# Design review: a minibinder for Mycoplasma dihydrofolate reductase

## The starting interface

The starting design is an 88-residue minibinder that rests its third and fourth helices against dihydrofolate reductase from an unclassified Mycoplasma. The structures and binding effects described here are all computed, so they are plausible estimates rather than measurements.

Target sequence: MVKMIVAVGPNWLIGKGNKLAWKNPVELAFFRRMTLGQSLLWGQNTFANLPGRLTDRTHYVLSDRPLKNADHILNSTDQVVKLFKKFDQDQKDIFISGGKSVYEQFYPYAQEIYVSQVDTKAQGDVFLKIDLSKHRKDLFFRGDGFEVFLYRKKFDG

Starting design: VEELLRLINEVIDAIDALPEPTPADKRLRELAVELRAKVRARENIKPAFKAFIRHFVAQDLPNHIFYAAIRANNKAAELIEQGVFPSN

The two are predicted to dock like this:
Amino acid sequence: MVKMIVAVGPNWLIGKGNKLAWKNPVELAFFRRMTLGQSLLWGQNTFANLPGRLTDRTHYVLSDRPLKNADHILNSTDQVVKLFKKFDQDQKDIFISGGKSVYEQFYPYAQEIYVSQVDTKAQGDVFLKIDLSKHRKDLFFRGDGFEVFLYRKKFDG
Amino acid sequence: VEELLRLINEVIDAIDALPEPTPADKRLRELAVELRAKVRARENIKPAFKAFIRHFVAQDLPNHIFYAAIRANNKAAELIEQGVFPSN
Repeated sequence: MVKMIVAVGPNWLIGKGNKLAWKNPVELAFFRRMTLGQSLLWGQNTFANLPGRLTDRTHYVLSDRPLKNADHILNSTDQVVKLFKKFDQDQKDIFISGGKSVYEQFYPYAQEIYVSQVDTKAQGDVFLKIDLSKHRKDLFFRGDGFEVFLYRKKFDG
Repeated sequence: VEELLRLINEVIDAIDALPEPTPADKRLRELAVELRAKVRARENIKPAFKAFIRHFVAQDLPNHIFYAAIRANNKAAELIEQGVFPSN
């Protein structure tokens, strides 16, 4: 199953430059726990700027160049779409994990979208622009300083 | 409140069903029991609730226990917000 996981501030804020715009240790722990043992899809800039390698995960990176610590490099959107089909066939999960371009390009493929709405006054300059108005929105997890909503596509008859 | 107690008991029962619980599983059980005691006594559950949430999100728990903990957490947070428990 293709899934997506993202933390957002006000107005879908996701970053300041190449970094998170806020710090919430409980939300970071939630992200790490949800993705533990999973496959993650990243854009090259977000992956290159991670503060460290997230261990016990398989990292797929959409990149036009090799990147240190990536487990797999994908160099086209066609390769990403083929990867999504393989994960669906194998009944395995992959999480679209950022950044902005990867989220906006591939969120239509996600059957489950986990959105952490972080209670923050932080300011930044990277905003996520996606349309979830036709998704079912359910409270998934009430955290400490954040809430997680699960968005699922409505079935078309 | 009865629904919250049922959900906390689901966490405890799931841990008790493990053949080889880890130290993280055992610690979650302790926190769940402590939370349950505060809920039964209708005391301020916020400190026990915060310890419970911080532990289960930070640990490598079996998935069925992690999701059971989420359900108990969400009901506890709902009742706290509704003012069901004292704040002191």

Much of the binder's grip is on the target strand F140 to R142 and the loop that follows it. From helix 4, Y67, I70 and N73 cover the rings of target F140 and F141, while N73 and N74 hydrogen-bond to the strand's backbone. Binder A77 lies against target R142, and binder E81 forms a salt bridge with it. From helix 3, F56 and V57 meet target F141, and R54 pairs with target D144.

The rest of the site centres on a target helix carrying A29, R33 and M34. Binder Q59, L61 and N63 hydrogen-bond with R33, and binder F66 leans on R33 and M34.

## Helix 4 and its neighbours

Round 1 changes I to P at position 45, N to D at 63, A to K at 77 and E to D at 78. In the starting design, N63 hydrogen-bonds to target R33 and A77 touches target R142, while I45 and E78 make no lasting contact. Predicted binding is improved, and this variant becomes the parent, the design on which further substitutions are made.

D63 now forms a salt bridge with target R33, and D78 forms one with target R142. K77 still lies along R142 and adds a hydrogen bond to the backbone of target G143, and binder N74 also settles against R142. Pairing the target's arginines with carboxylates probably helps, although no substitution is tested alone. P45 stays out of contact.

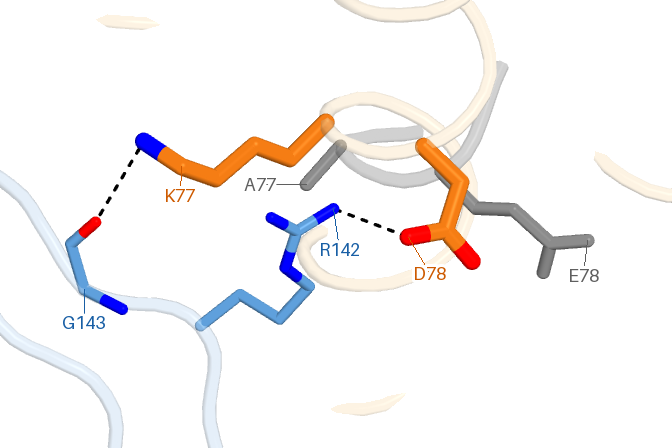
A to K at position 77 and E to D at 78 are shown by target R142 and G143, with old side chains gray, new ones orange and target residues blue. Only one of the repeated predictions is pictured each time, with dashes for its possible hydrogen bonds; the discussion ignores those that don't recur across predictions.

Round 2 changes Y to F at position 67 and N to L at 73, both in helix 4. Y67 rests on target F140, while N73 touches target F141 and hydrogen-bonds to the backbone of R142. What the pair produces is much weaker predicted binding, so the parent stays.

The variant has no reliable placement on the target. Leucine's side chain cannot make the backbone hydrogen bond, which is a likely cause, but the missing tyrosine hydroxyl may also matter.

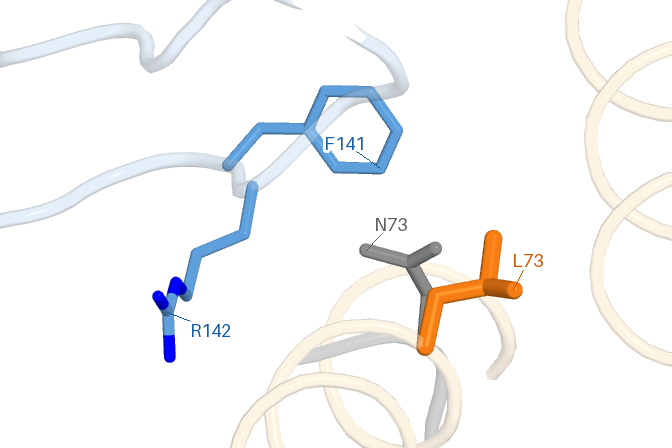
N to L at position 73 is shown with target F141 and R142.

Round 3 changes I to M at position 53, A to Q at 58, F to N at 66 and I to L at 70. In helix 3, I53 contacts target F141 and G143, and A58 grazes target A29. In helix 4, F66 covers target F30, R33 and M34, and I70 covers target F140 and F141. Expected binding moves sharply downward, and the set is dropped.

No dependable bound structure emerges. Replacing the F66 ring with a small polar amide while reshaping position 70 could loosen hydrophobic packing on both sides of the site.

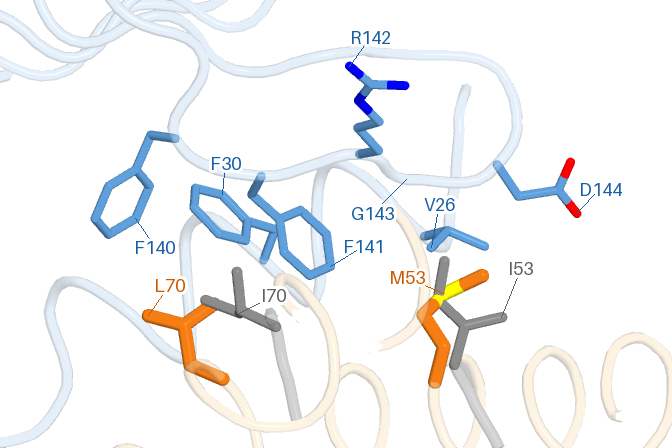
I to M at position 53 and I to L at 70 are shown among target V26, F30 and F140 through D144.

## Helix 3 and the following loop

Round 4 changes I to M at position 53 and Q to A at 82. I53 sits on target F141 and G143, whereas Q82, in helix 4, has no steady partner. In modelled binding, this variant is improved, and it becomes the parent.

M53 keeps the isoleucine's contacts and extends to target D144, while A82 remains free. The longer, unbranched methionine plausibly fits better where the strand turns into a loop, though a contribution from A82 is possible. This also suggests that the loss in round 3 involves the other substitutions made there.

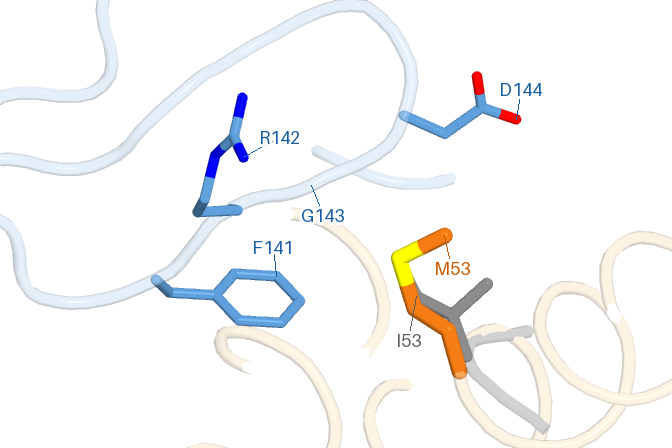
I to M at position 53 is shown against target F141 through D144.

Round 5 changes M to R at position 53 and D to E at 78. M53 spans target F141, G143 and D144, and D78 pairs with target R142. The result is far weaker computed binding, and neither substitution is kept.

R53 touches target F141 and D144 but not G143, and E78 only brushes target R142. Binder R54 also loses its salt bridge to D144, and binder K77 its hydrogen bond to G143. Arginine may disturb its neighbours here, and glutamate's extra methylene may put the charge in a less useful place.

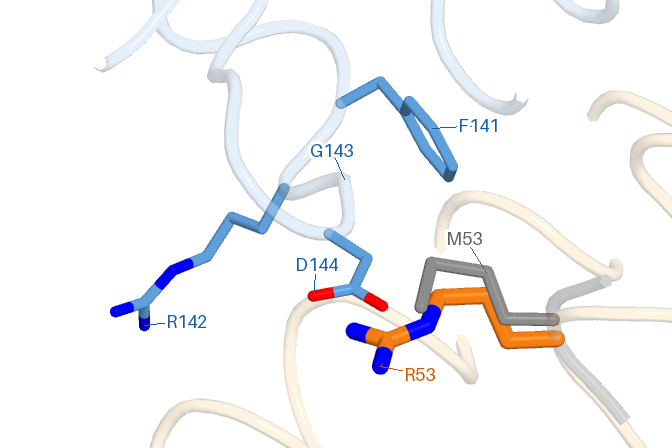
M to R at position 53 is shown beside target F141 through D144.

Round 6 changes D to P at position 60 and S to D at 87. D60, in the loop between helices 3 and 4, rests against target L36, and S87 in the tail makes no regular contact. The predicted direction for binding is upward, and both substitutions pass into the parent.

P60 only skims target L36 and D87 finds no partner, so the contacts do not explain the gain. Proline might stiffen the loop in a useful shape.

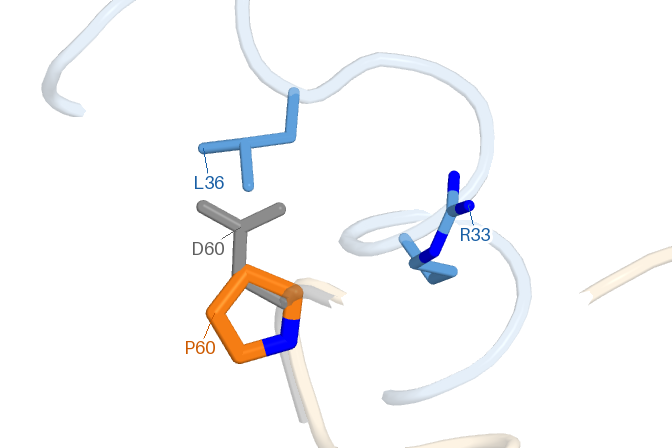
D to P at position 60 is shown near target R33 and L36.

Round 7 changes M to V at position 53, Y to F at 67, D to N at 78 and E to N at 81. M53 covers target F141, G143 and D144, Y67 meets target F140, and both acids pair with target R142. Binding is predicted to be severely impaired, and the parent stands.

V53 hardly reaches target F141, and binder R54 loses its salt bridge. F67 still meets target F140. N78 touches and hydrogen-bonds to target R142, but N81 disengages. The shorter side chain at 53 and the loss of negative charge around R142 are both likely costs.

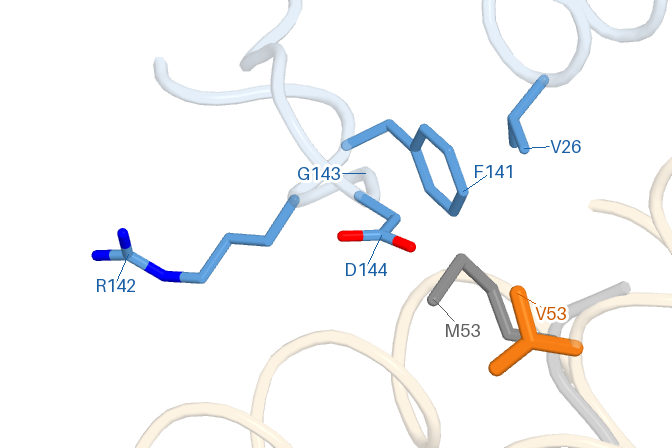
M to V at position 53 is shown with target V26 and F141 through D144.

## The contact faces of helices 3 and 4

Round 8 changes K to F at position 50, R to E at 54, F to W at 66 and E to Y at 81. K50 grazes target D144 and R54 pairs with it, F66 lies on target R33 and M34, and E81 pairs with target R142. Together they produce much weaker expected binding and are set aside.

F50, E54 and Y81 all lack steady contacts. W66 touches target F30 as well as R33 and M34, while binder V57 loses its contact with F30. The broken salt bridges probably contribute, especially as E54 brings a like charge toward target D144.

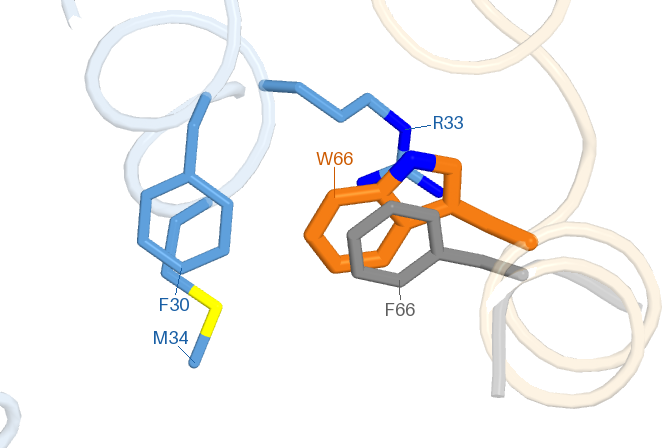
F to W at position 66 is shown against target F30, R33 and M34.

Round 9 changes D to E at position 63 and N to F at 74. D63 pairs with target R33. N74 hydrogen-bonds to the backbone of target F140 and R142 and nestles against F141 and R142. Modelled binding falls steeply, so the parent is retained.

The variant cannot be placed with confidence. A phenyl ring is bulkier than the amide and cannot replace its hydrogen bonds, making position 74 the likelier cause, though the longer acid at 63 is not cleared.

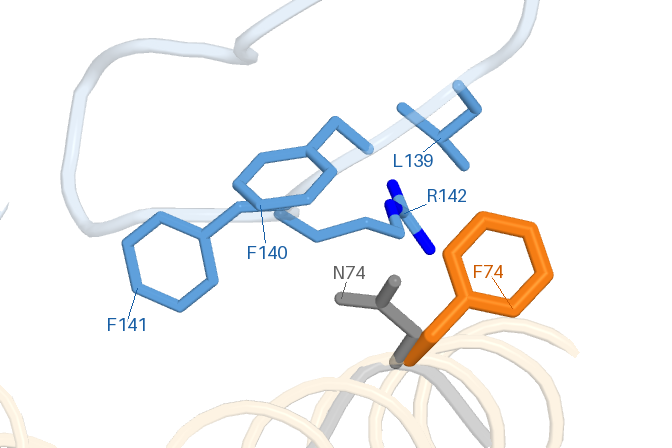
N to F at position 74 is laid onto the parent's pose beside target L139 through R142.

Round 10 changes I to F at position 70, N to Y at 74, K to Y at 77 and D to Q at 78. These residues track the target strand: I70 touches F140 and F141, N74 bonds to the backbone, K77 contacts R142 and G143, and D78 pairs with R142. The variant's computed binding is greatly impaired, and it is not carried forward.

There is no trustworthy bound arrangement to inspect. The new rings may crowd the strand, and glutamine cannot preserve the salt bridge.

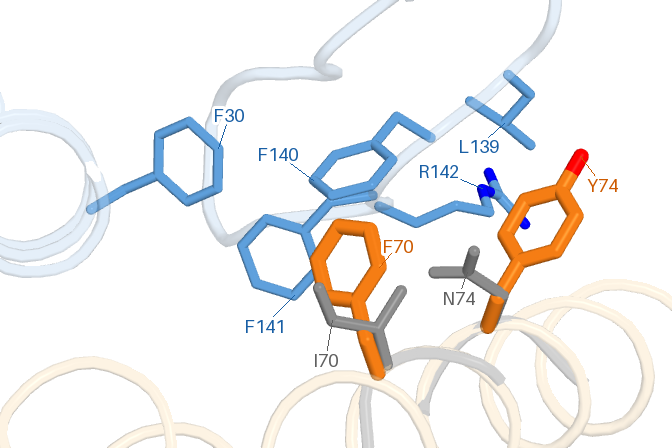
N to Y at position 74 and I to F at 70 are laid onto the parent's pose near target F30 and L139 through R142.

## Positions around and within the site

Round 11 changes P to K at position 21 and E to R at 43, loop sites with no stable target contact. They leave predicted binding essentially unaltered, and the parent stays. Neither new side chain engages the target, which probably explains why the added positive charge matters little.

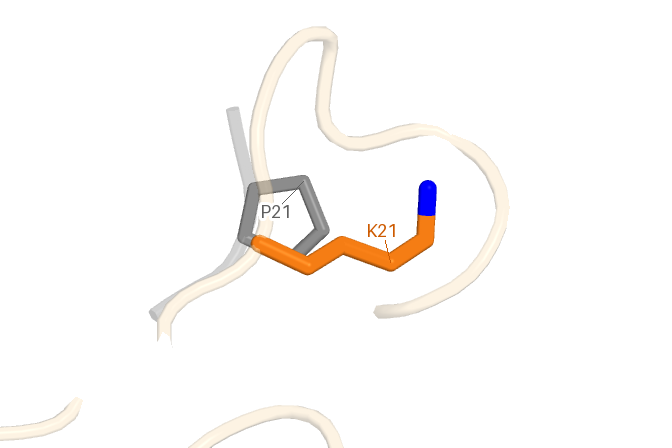
P to K at position 21 is shown, with no target residue close enough to draw.

Round 12 changes F to M at position 66 and D to E at 78. F66 leans on target R33 and M34, and D78 pairs with target R142. Expected binding drops a long way, and both are discarded.

M66 keeps the same partners, but E78 scarcely reaches target R142, and binder M53 slips off target D144. As in round 5, glutamate seems a poor geometric substitute for aspartate, although losing the ring at 66 may share the blame.

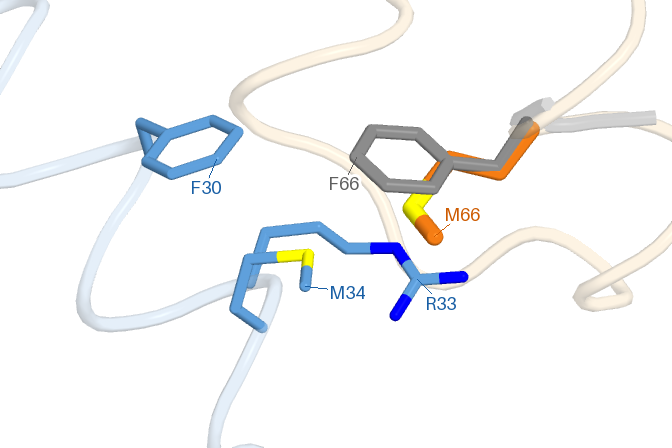
F to M at position 66 is shown with target F30, R33 and M34.

Round 13 changes E to R at position 43 and K to R at 75. Neither E43 in its loop nor K75 in helix 4 holds a target contact. Modelled binding is about unchanged, and the substitutions are not adopted. Both arginines remain unengaged, suggesting that even helix 4 tolerates a conservative change away from its contact face.

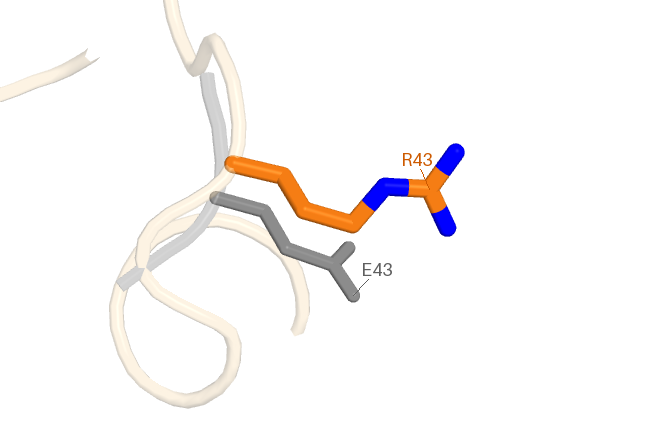
E to R at position 43 is shown, with no target residue within drawing range.

Round 14 changes M to Q at position 53, D to N at 63, K to A at 77 and D to E at 78. M53 covers target F141, G143 and D144, and D63 pairs with target R33. K77 contacts target R142 and G143, and D78 pairs with R142. What this set produces is weaker predicted binding, and the parent is kept.

Q53 touches target F141 and G143 and hydrogen-bonds to the backbone of R142 and D144. N63 offers target R33 a hydrogen bond in place of the salt bridge, A77 loses the bond to G143, and E78 loses contact. Binder N74 no longer packs against R142. Undoing the interface changes of round 1 plausibly outweighs anything glutamine adds.

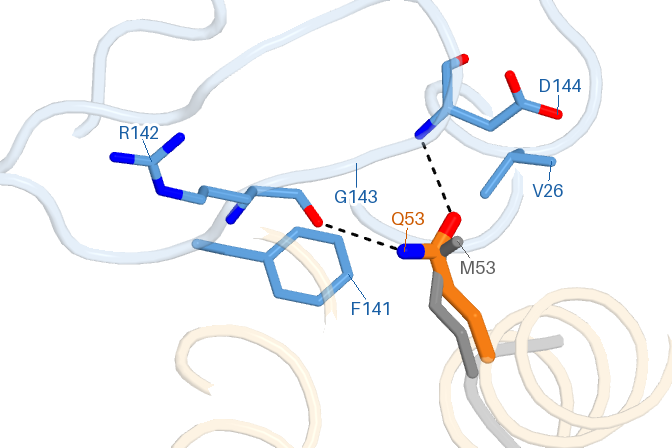
M to Q at position 53 is shown near target V26 and F141 through D144.

Round 15 changes E to K at position 34 and A to V at 48, in binder helices 2 and 3. Neither residue has a persistent target contact. Computed binding shows no clear movement, so the parent remains. The replacements also stay out of the interface, the likely reason they make so little difference.

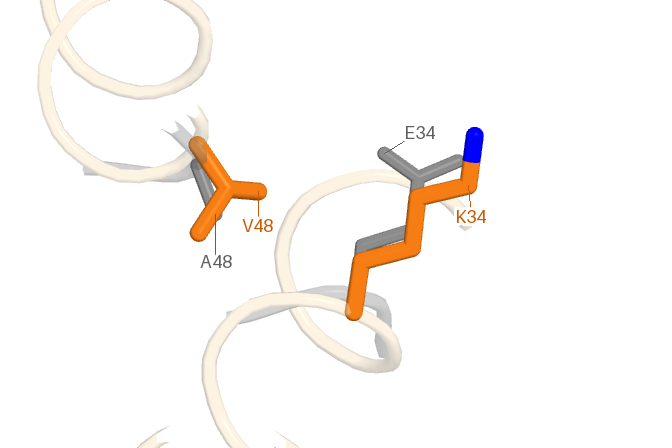
E to K at binder position 34 and A to V at 48 are shown, with no target residue near enough to include.

Round 16 changes V to D at position 57 and N to I at 74. V57 sits among target A29, F30 and F141, and N74 bonds to the backbone of target F140 and R142. Predicted binding is heavily impaired, and the pair is dropped.

No convincing placement is found. Aspartate would bring a charge into a hydrophobic patch, and isoleucine would remove the hydrogen bonds to the strand, so either could be responsible.

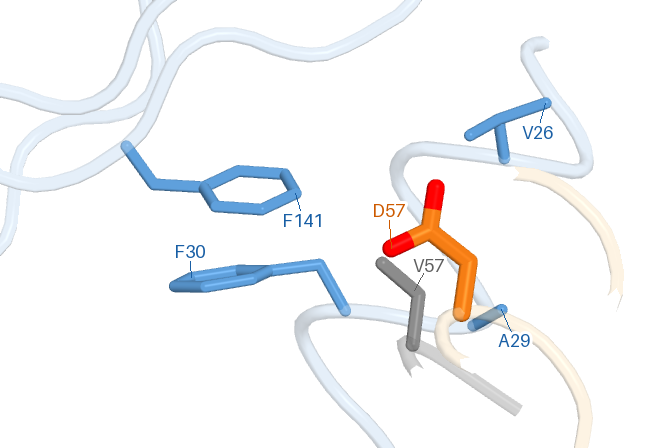
V to D at position 57 is shown among target V26, A29, F30 and F141.

## The interface as a whole

The best design is the parent formed in round 6, which is predicted to bind far better than the start. It carries P45, D63, K77 and D78 from round 1, M53 and A82 from round 4, and P60 and D87 from round 6.

Final design: VEELLRLINEVIDAIDALPEPTPADKRLRELAVELRAKVRARENPKPAFKAFMRHFVAQPLPDHIFYAAIRANNKAKDLIEAGVFPDN

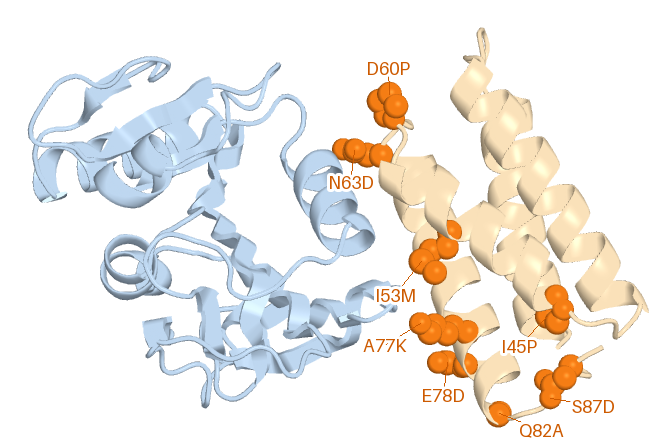
The whole final complex is shown with the target pale blue, the binder pale orange and side chains that differ from the start as orange spheres.

The predictions favor a binder that covers the target's F140 and F141 rings while hydrogen-bonding to the adjacent backbone. Binder M53, F56, V57, Y67 and I70 supply the cover, with a long, flexible, uncharged side chain apparently suiting position 53. Small amides at 73 and 74 supply the hydrogen bonds, and lysine at 77 extends them to target G143. Against the target helix, the favored designs keep phenylalanine at 66 and the backbone hydrogen bond between L61 and target R33.

The predictions also favor complementary charges around this core: binder R54 for target D144, D63 for target R33, and D78 and E81 for target R142. Length appears to matter as well as charge, since glutamate at 78 never reproduces aspartate's salt bridge.

Every round combines substitutions, so these single-position preferences are inferences. The changes confined to positions 21, 34, 43, 48 and 75 have little predicted effect. The predictions argue against hydrophobic or aromatic replacements for N73 and N74, a charge at 53 or 57, a shortened side chain at 53, and neutralizing or reversing the charges that pair with the target.